Swapping residues in a nanobody against a bacterial toxin

The target is a bacterial toxin, or possibly one domain of it: MKYEWDSEKNEWLKEERGISFEKILFHLARGDVWKLTDHPDQENYPGQRIYFVVVEDYIYLVPHVVEKDDIFLKTIIPSRKATQAYKKEQEG

The starting nanobody, numbered sequentially along its chain: QVQLVESGGGLVQPGGSLRLSCAASGFTFSSYAMTWVRQAPGKGPEWIAVIFSDGLTYRTDSTKGRFTISRDNAKNTLYLQMTSLKPEDTALYYCAKVNLPLARIDYRGPGTQVTVSS

Backbone model:
Amino acid sequence: MKYEWDSEKNEWLKEERGISFEKILFHLARGDVWKLTDHPDQENYPGQRIYFVVVEDYIYLVPHVVEKDDIFLKTIIPSRKATQAYKKEQEG
Amino acid sequence: QVQLVESGGGLVQPGGSLRLSCAASGFTFSSYAMTWVRQAPGKGPEWIAVIFSDGLTYRTDSTKGRFTISRDNAKNTLYLQMTSLKPEDTALYYCAKVNLPLARIDYRGPGTQVTVSS
């Protein structure tokens, strides 16, 4: 079992968001996951879950699909809202 | 049952090299990502490197490229090649089996001590 992603999407993320699946994978392998949730819209995204990945005290949402042998990472979404919630939880 | 047993640690002078081994049993070794972690006295655990089932590797920047993770699936063995060792590398080094879907460690070994003389 391994992490997979679309290479063209990864290049777009590097250029437009300054983040890569390789960077996310590094933090996933470390266990830098604040929480793991199901995608809220299971009708349109069945079986999709979301990692809340901590990178330098900032939260990135990483939607993914788990198949028998692979975990396909869909995208990387920086989240100010999730970051604020994460930091508030760390205070207390 | 899962077992991970590290070896190859010891006392070494600064600038020296060591190769750590992790013998795995009780699971299909070739199917899992494996990782090395170290813990120095009085400090929290520090993640070193991961190797995935397909051979892809990632490592921490903190070791400045001096440590290389590898695996031999035919021998069910994980390795960490350490070079240019420094006193700050002194720690207990352990290997671990990764649960990729949950992004966490399932099992770790008891570790092997690496001591770099100051």

Every structure and binding outcome here is computed, with no affinity measurement behind it.

1. What happens with V98Y, which puts a tyrosine into the nanobody's CDR3? The modelled interaction gets much stronger. Val98 has no steady partner, whereas Tyr98 lies against the toxin's Tyr3, Leu28 and Ala29 and hydrogen bonds to the Leu28 backbone. The longer side chain probably bridges a gap that valine cannot. This design becomes the template, the best so far, on which the next round builds.

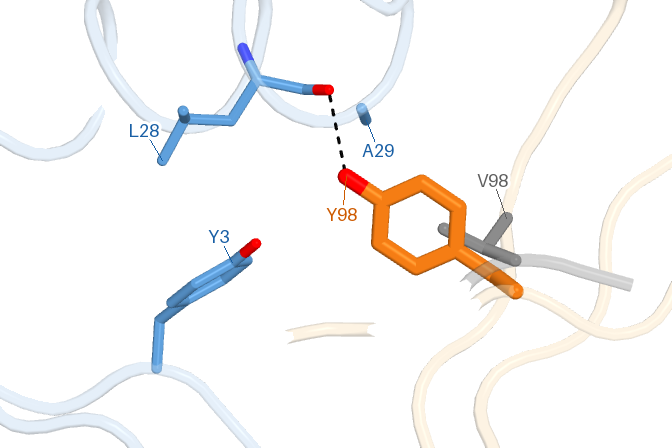
V98Y, with the old side chain in gray, the new one in orange and the toxin's Tyr3, Leu28 and Ala29 in blue. Each close-up shows one of several predicted models, with close polar atoms joined by dashes; the text counts only contacts that most of the models share.

2. How does L100F, further along CDR3, fare? It is predicted to bind far more weakly. Leu100 touches the toxin's Met1, Lys2, Tyr3 and Ile71, while its backbone hydrogen bonds to Tyr3 and Tyr51. The variant cannot be placed reliably, perhaps because a rigid ring does not fit where leucine does.

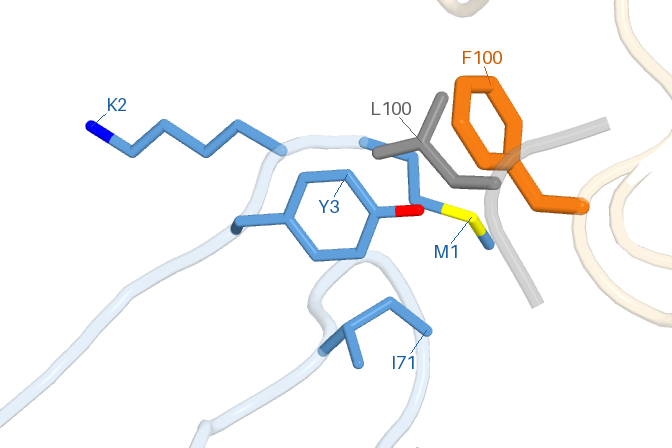
L100F laid onto the template's pose, with the toxin's Met1, Lys2, Tyr3 and Ile71.

3. What about A103I, in the same loop? The modelled interaction weakens sharply. Ala103 rests its methyl group on the toxin's Tyr51, and with isoleucine no dependable arrangement of the complex emerges. There may be too little room for a branched side chain.

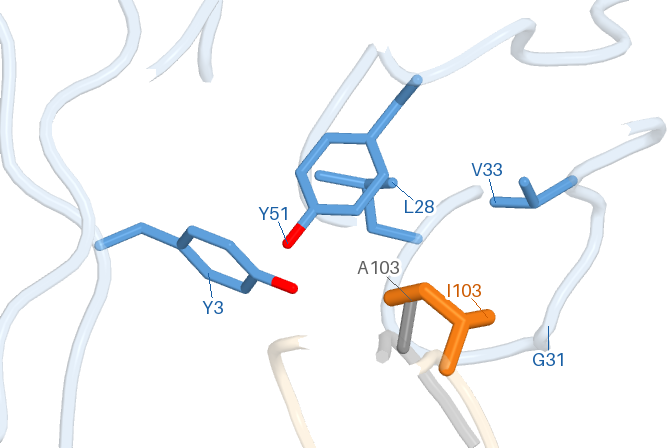
A103I among the toxin's Tyr3, Leu28, Gly31, Val33 and Tyr51.

4. Suppose the new tyrosine becomes leucine, Y98L? Predicted binding is weaker. Leu98 only grazes the toxin's Ala29, giving up Tyr3, Leu28 and the hydrogen bond. Elsewhere, the toxin's Phe26 exchanges nanobody Tyr58 for Thr60, and its Lys2 gains nanobody Phe52. Hydrophobic character alone seems insufficient at position 98.

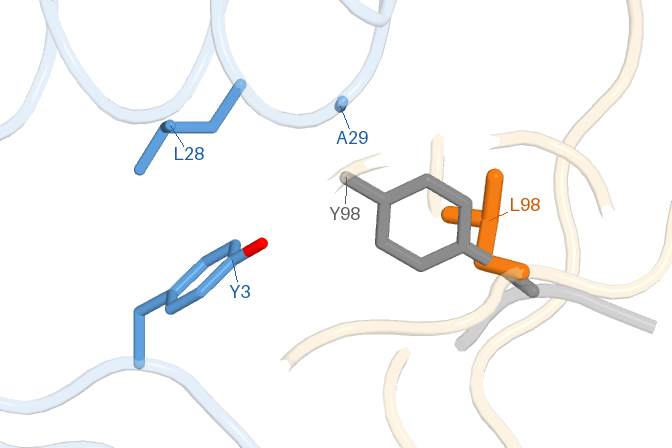
Y98L beside the toxin's Tyr3, Leu28 and Ala29.

5. And a larger ring, Y98W? This swap also weakens the modelled interaction. Trp98 meets the toxin's Ala29 and Gly31 but lacks tyrosine's contacts with Tyr3 and Leu28, including the hydrogen bond. Comparing valine, leucine and tryptophan suggests that the site rewards tyrosine's particular shape and hydroxyl tip, and Tyr98 stays.

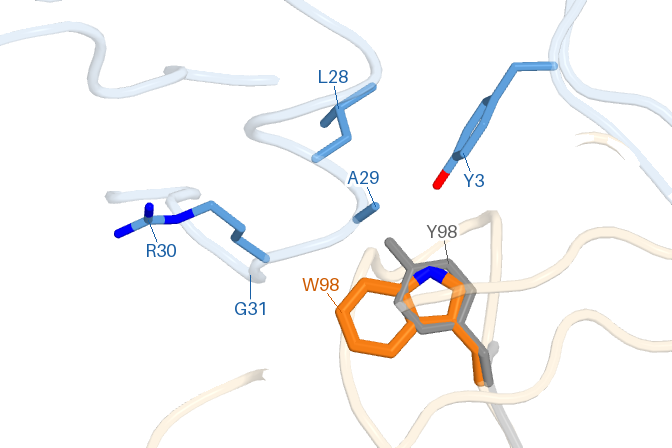
Y98W with the toxin's Tyr3, Leu28, Ala29, Arg30 and Gly31.

6. What does tryptophan do at another CDR3 position, in A103W? The design is predicted to bind much more weakly. The template's alanine contact with toxin Tyr51 gives way to a complex too uncertain to interpret. As with isoleucine, crowding is a plausible cause.

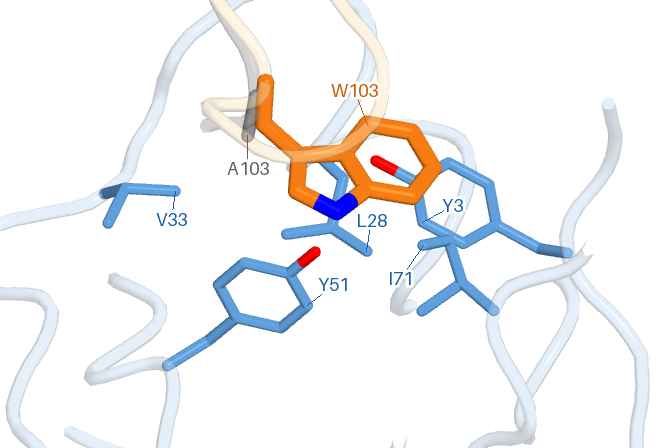
A103W laid onto the template's pose, with the toxin's Tyr3, Leu28, Val33, Tyr51 and Ile71.

7. How do S31V in CDR1 and A103M behave together? The modelled interaction gets far weaker. In the template, Ser31 shares a backbone hydrogen bond with the toxin's Met1, and Ala103 touches its Tyr51. The variant has no trustworthy placement. Earlier rounds cast suspicion on Met103, but the two swaps cannot be separated here.

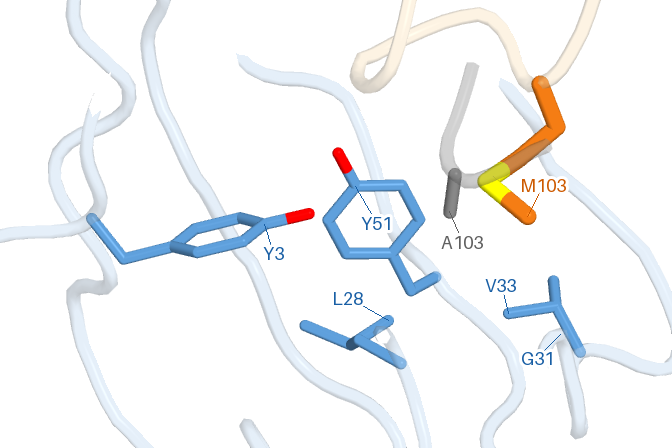
A103M near the toxin's Tyr3, Leu28, Gly31, Val33 and Tyr51.

8. What comes of two neighbouring CDR1 swaps, S31Y and Y32D? The nanobody is predicted to bind more tightly, and both enter the template. Tyr31 keeps the backbone bond to the toxin's Met1 and adds packing against Met1 and Asp69. Nanobody position 32 has no steady contact before or after. The added packing may help, although neither swap is tested alone.

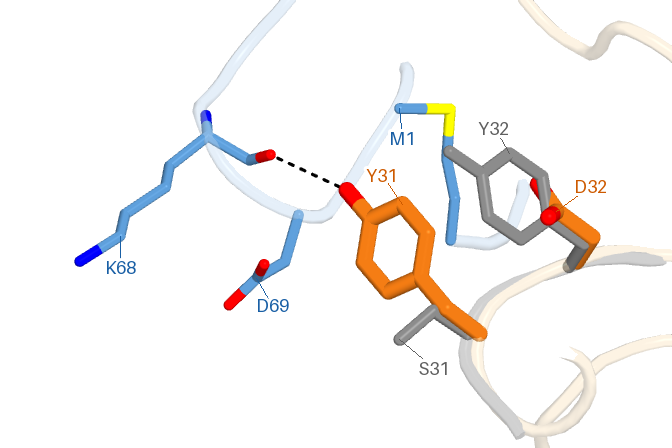
S31Y and Y32D with the toxin's Met1, Lys68 and Asp69.

9. How does L100F do on this updated template? Again, predicted binding is far weaker. Leu100 still contacts the toxin's first three residues and makes backbone hydrogen bonds to its Tyr3 and Tyr51, while the phenylalanine variant finds no convincing position. The CDR1 swaps apparently do nothing to accommodate the ring.

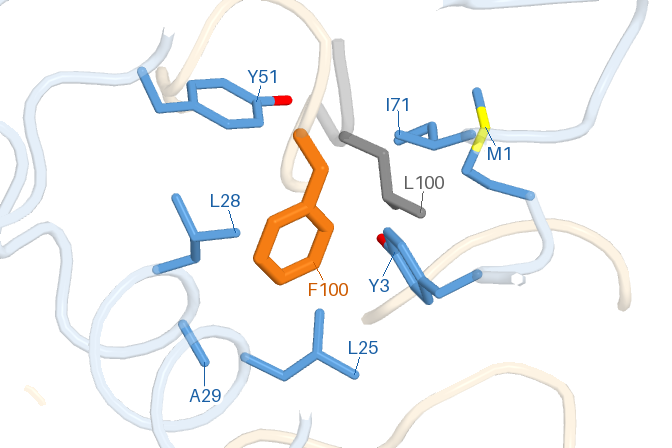
L100F among the toxin's Met1, Tyr3, Leu25, Leu28, Ala29, Tyr51 and Ile71.

10. What if a CDR1 alanine grows, through A33L? The modelled interaction gets weaker. Ala33 has no regular partner, and Leu33 merely brushes the toxin's Ala29. Nanobody Pro101 gains toxin Val66, but framework Trp47 loses its packing and hydrogen bond with Ala29, and nanobody Tyr98 loses a hydrogen bond to toxin Tyr3. On this template, leucine seems to disturb more than it adds.

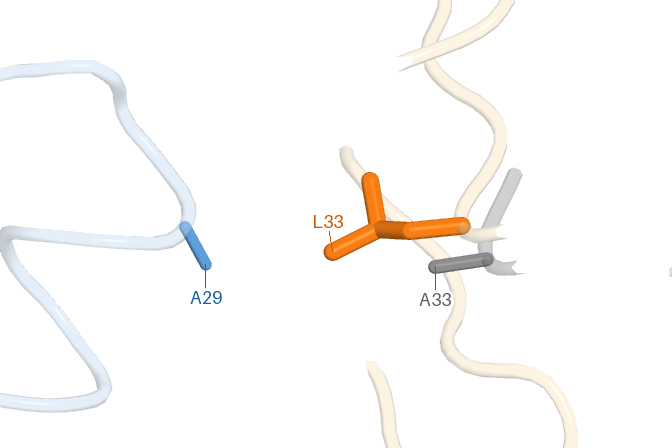
A33L next to the toxin's Ala29.

11. Moving to CDR2, what is the effect of S53L? It is predicted to bind more weakly. Ser53 hydrogen bonds to the backbone of the toxin's Met1. Leu53 can only lean on that residue, and nanobody Tyr31 stops packing there. A backbone polar group is probably better served by a small hydroxyl than by a hydrocarbon.

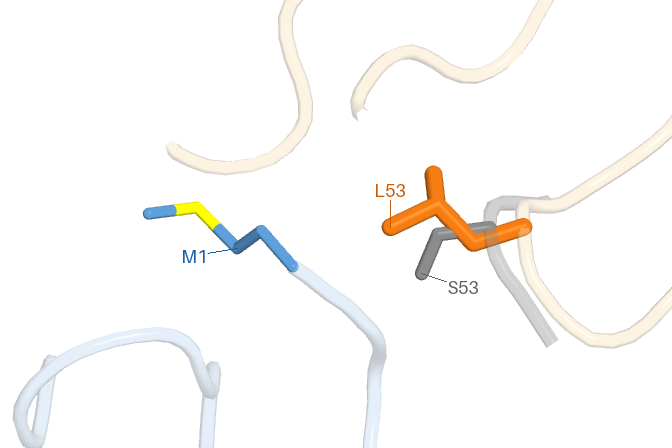
S53L beside the toxin's Met1.

12. What if A33L comes with the CDR2 swap L56R? The modelled interaction becomes much weaker. Neither Ala33 nor Leu56 touches the toxin consistently, and the variant's placement is uncertain, so the contacts offer no explanation. The drop exceeds that for A33L alone, which suggests that arginine adds a cost in this pairing.

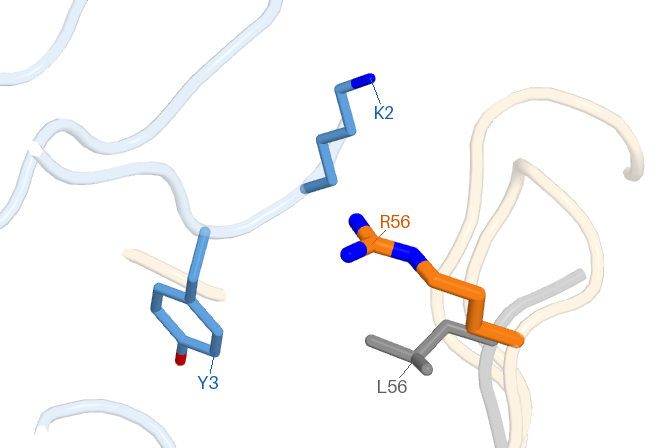
L56R laid onto the template's pose, with the toxin's Lys2 and Tyr3.

13. How does CDR2 respond to an exchange of aromatics, Y58W? Predicted binding weakens greatly. Tyr58 covers Leu25 and Phe26 on a toxin helix, whereas Trp58 shifts to Phe26 and Arg30. Nanobody Trp47 loses Phe26 and its hydrogen bond to toxin Ala29, and nanobody Tyr31 loses its packing on toxin Met1. The larger ring may displace its neighbours, and new CDR3 contacts with the toxin's Ile71 and Val33 do not compensate.

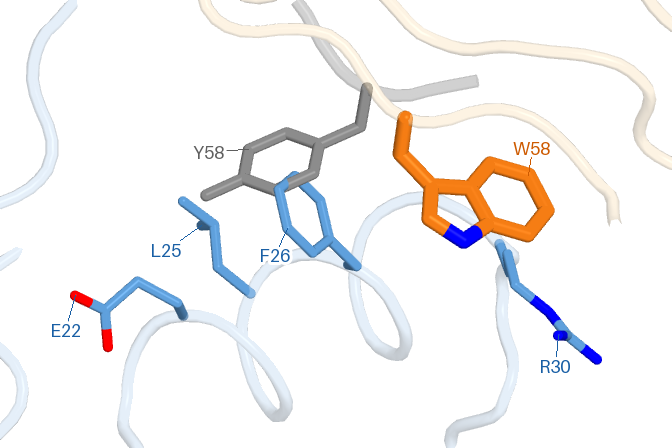
Y58W with the toxin's Glu22, Leu25, Phe26 and Arg30.

14. What follows from D54N in CDR2 plus P101L in CDR3? The pair is predicted to bind more weakly. Asp54 rests against the toxin's Lys2, which Asn54 hardly reaches. Leu101 retains proline's backbone hydrogen bond to toxin Tyr51 and its contact with Ile71, but loses Met1. This round alone cannot tell us which swap is responsible.

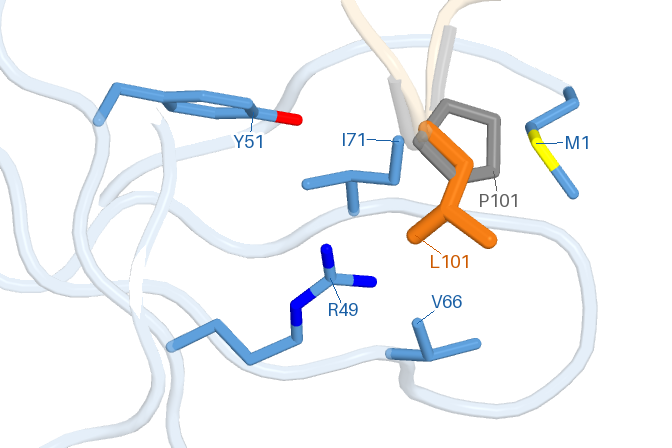
P101L among the toxin's Met1, Arg49, Tyr51, Val66 and Ile71.

15. What does D54N do by itself? The modelled interaction gets stronger, and Asn54 joins the template. The contacts do not explain why, since the packing on toxin Lys2 disappears without replacement. The result does implicate P101L in the previous round, possibly because proline's ring helps hold CDR3 in shape.

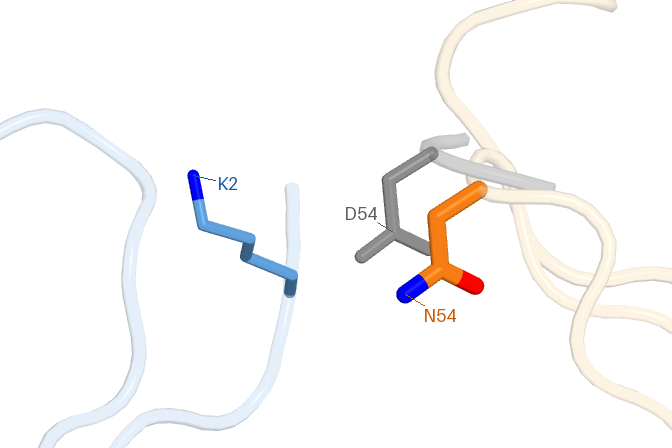
D54N beside the toxin's Lys2.

16. What happens when F52I replaces a CDR2 ring with a branched chain? The design is predicted to bind far more weakly. Phe52 spans the toxin's Tyr3, Leu25 and Ala29, while Ile52 keeps only Leu25 and picks up Lys2. Nanobody Leu56 gains toxin Trp5, and nanobody Tyr58 gains toxin Glu22 and Lys23. These additions apparently cannot replace a ring that bridges the toxin's N-terminal segment and helix.

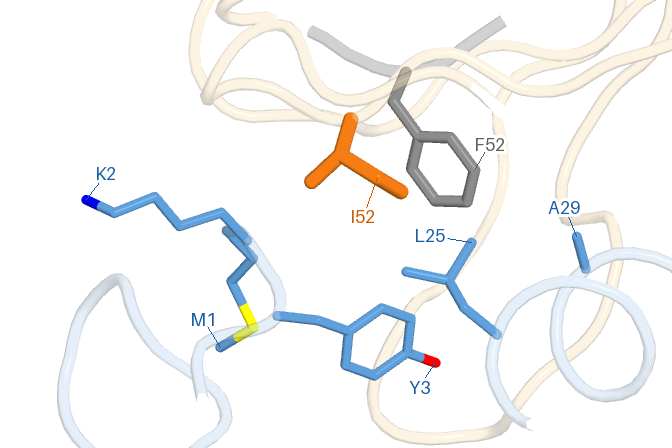
F52I with the toxin's Met1, Lys2, Tyr3, Leu25 and Ala29.

17. How does a polar residue fare in CDR3, with A103N? The modelled interaction is much weaker. The nanobody docks differently, so that Asn103 touches the toxin's Lys2, Tyr3 and Leu25 instead of Tyr51, and hydrogen bonds to the Tyr3 backbone. Every replacement tried here is larger than alanine, which points to size, more than polarity, as the likely difficulty.

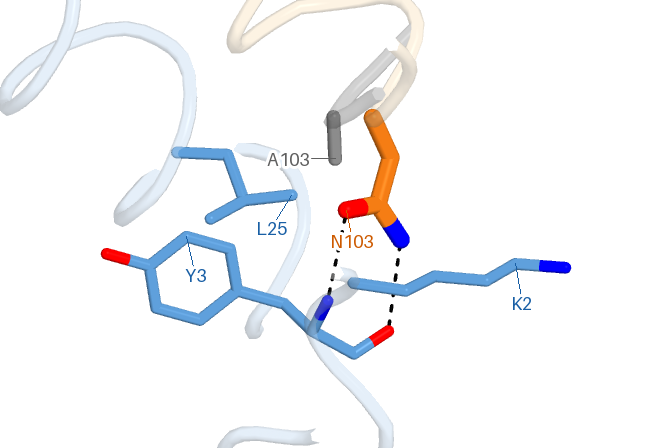
A103N, with the earlier nanobody laid onto the new pose, near the toxin's Lys2, Tyr3 and Leu25.

18. What does A33L do on the current template? It is predicted to bind more tightly, and the swap is kept. Unlike alanine, Leu33 reaches the toxin's Lys2. Toxin Tyr3 leaves nanobody Tyr98, gaining a hydrogen bond from Asn54 and packing from Leu56, while toxin Ala29 trades nanobody Val50 for Tyr58. Only D54N separates this design from that of round 10, so leucine's benefit appears to depend on Asn54.

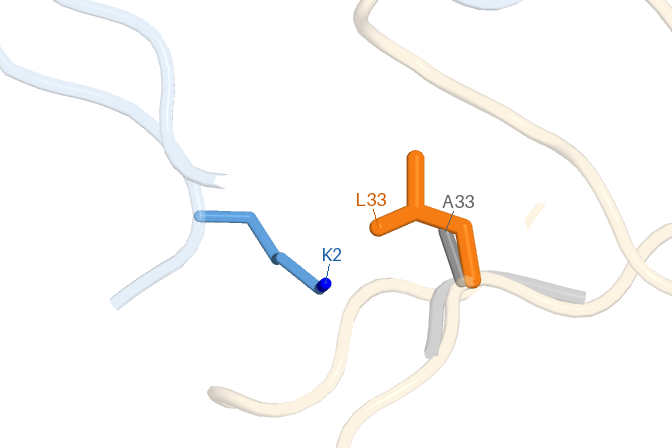
A33L next to the toxin's Lys2.

The best design overall carries S31Y, Y32D, A33L, D54N and V98Y. Its interface is modelled with confidence, and it is predicted to bind far more tightly than the starting nanobody.

Its sequence: QVQLVESGGGLVQPGGSLRLSCAASGFTFSYDLMTWVRQAPGKGPEWIAVIFSNGLTYRTDSTKGRFTISRDNAKNTLYLQMTSLKPEDTALYYCAKYNLPLARIDYRGPGTQVTVSS

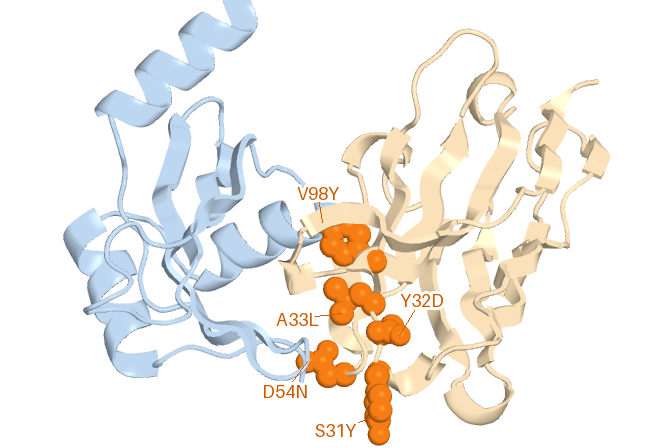
The final complex, with the toxin in pale blue, the nanobody in pale orange and the side chains that differ from the start as orange spheres.

What, then, does this toxin want from a binder? The predictions favor aromatic cover for its helix around Leu25 to Ala29, supplied by the nanobody's Phe52, Tyr58 and Tyr98, with Trp47 against toxin Arg30. Tyr98 also hydrogen bonds to the toxin backbone at Leu28 and Gly31. In CDR3, they favor Leu100 and Pro101, which meet toxin Ile71 and offer their backbone to toxin Tyr51, along with a small alanine at 103. Near the toxin's N-terminus, they favor the nanobody's small polar Ser53, the Tyr31 and Asp32 pair, and Leu33 when accompanied by Asn54.

They disfavor extra bulk at nanobody positions 58, 100 and 103, isoleucine at 52, leucine at 53 and probably 101, and leucine or tryptophan in place of Tyr98.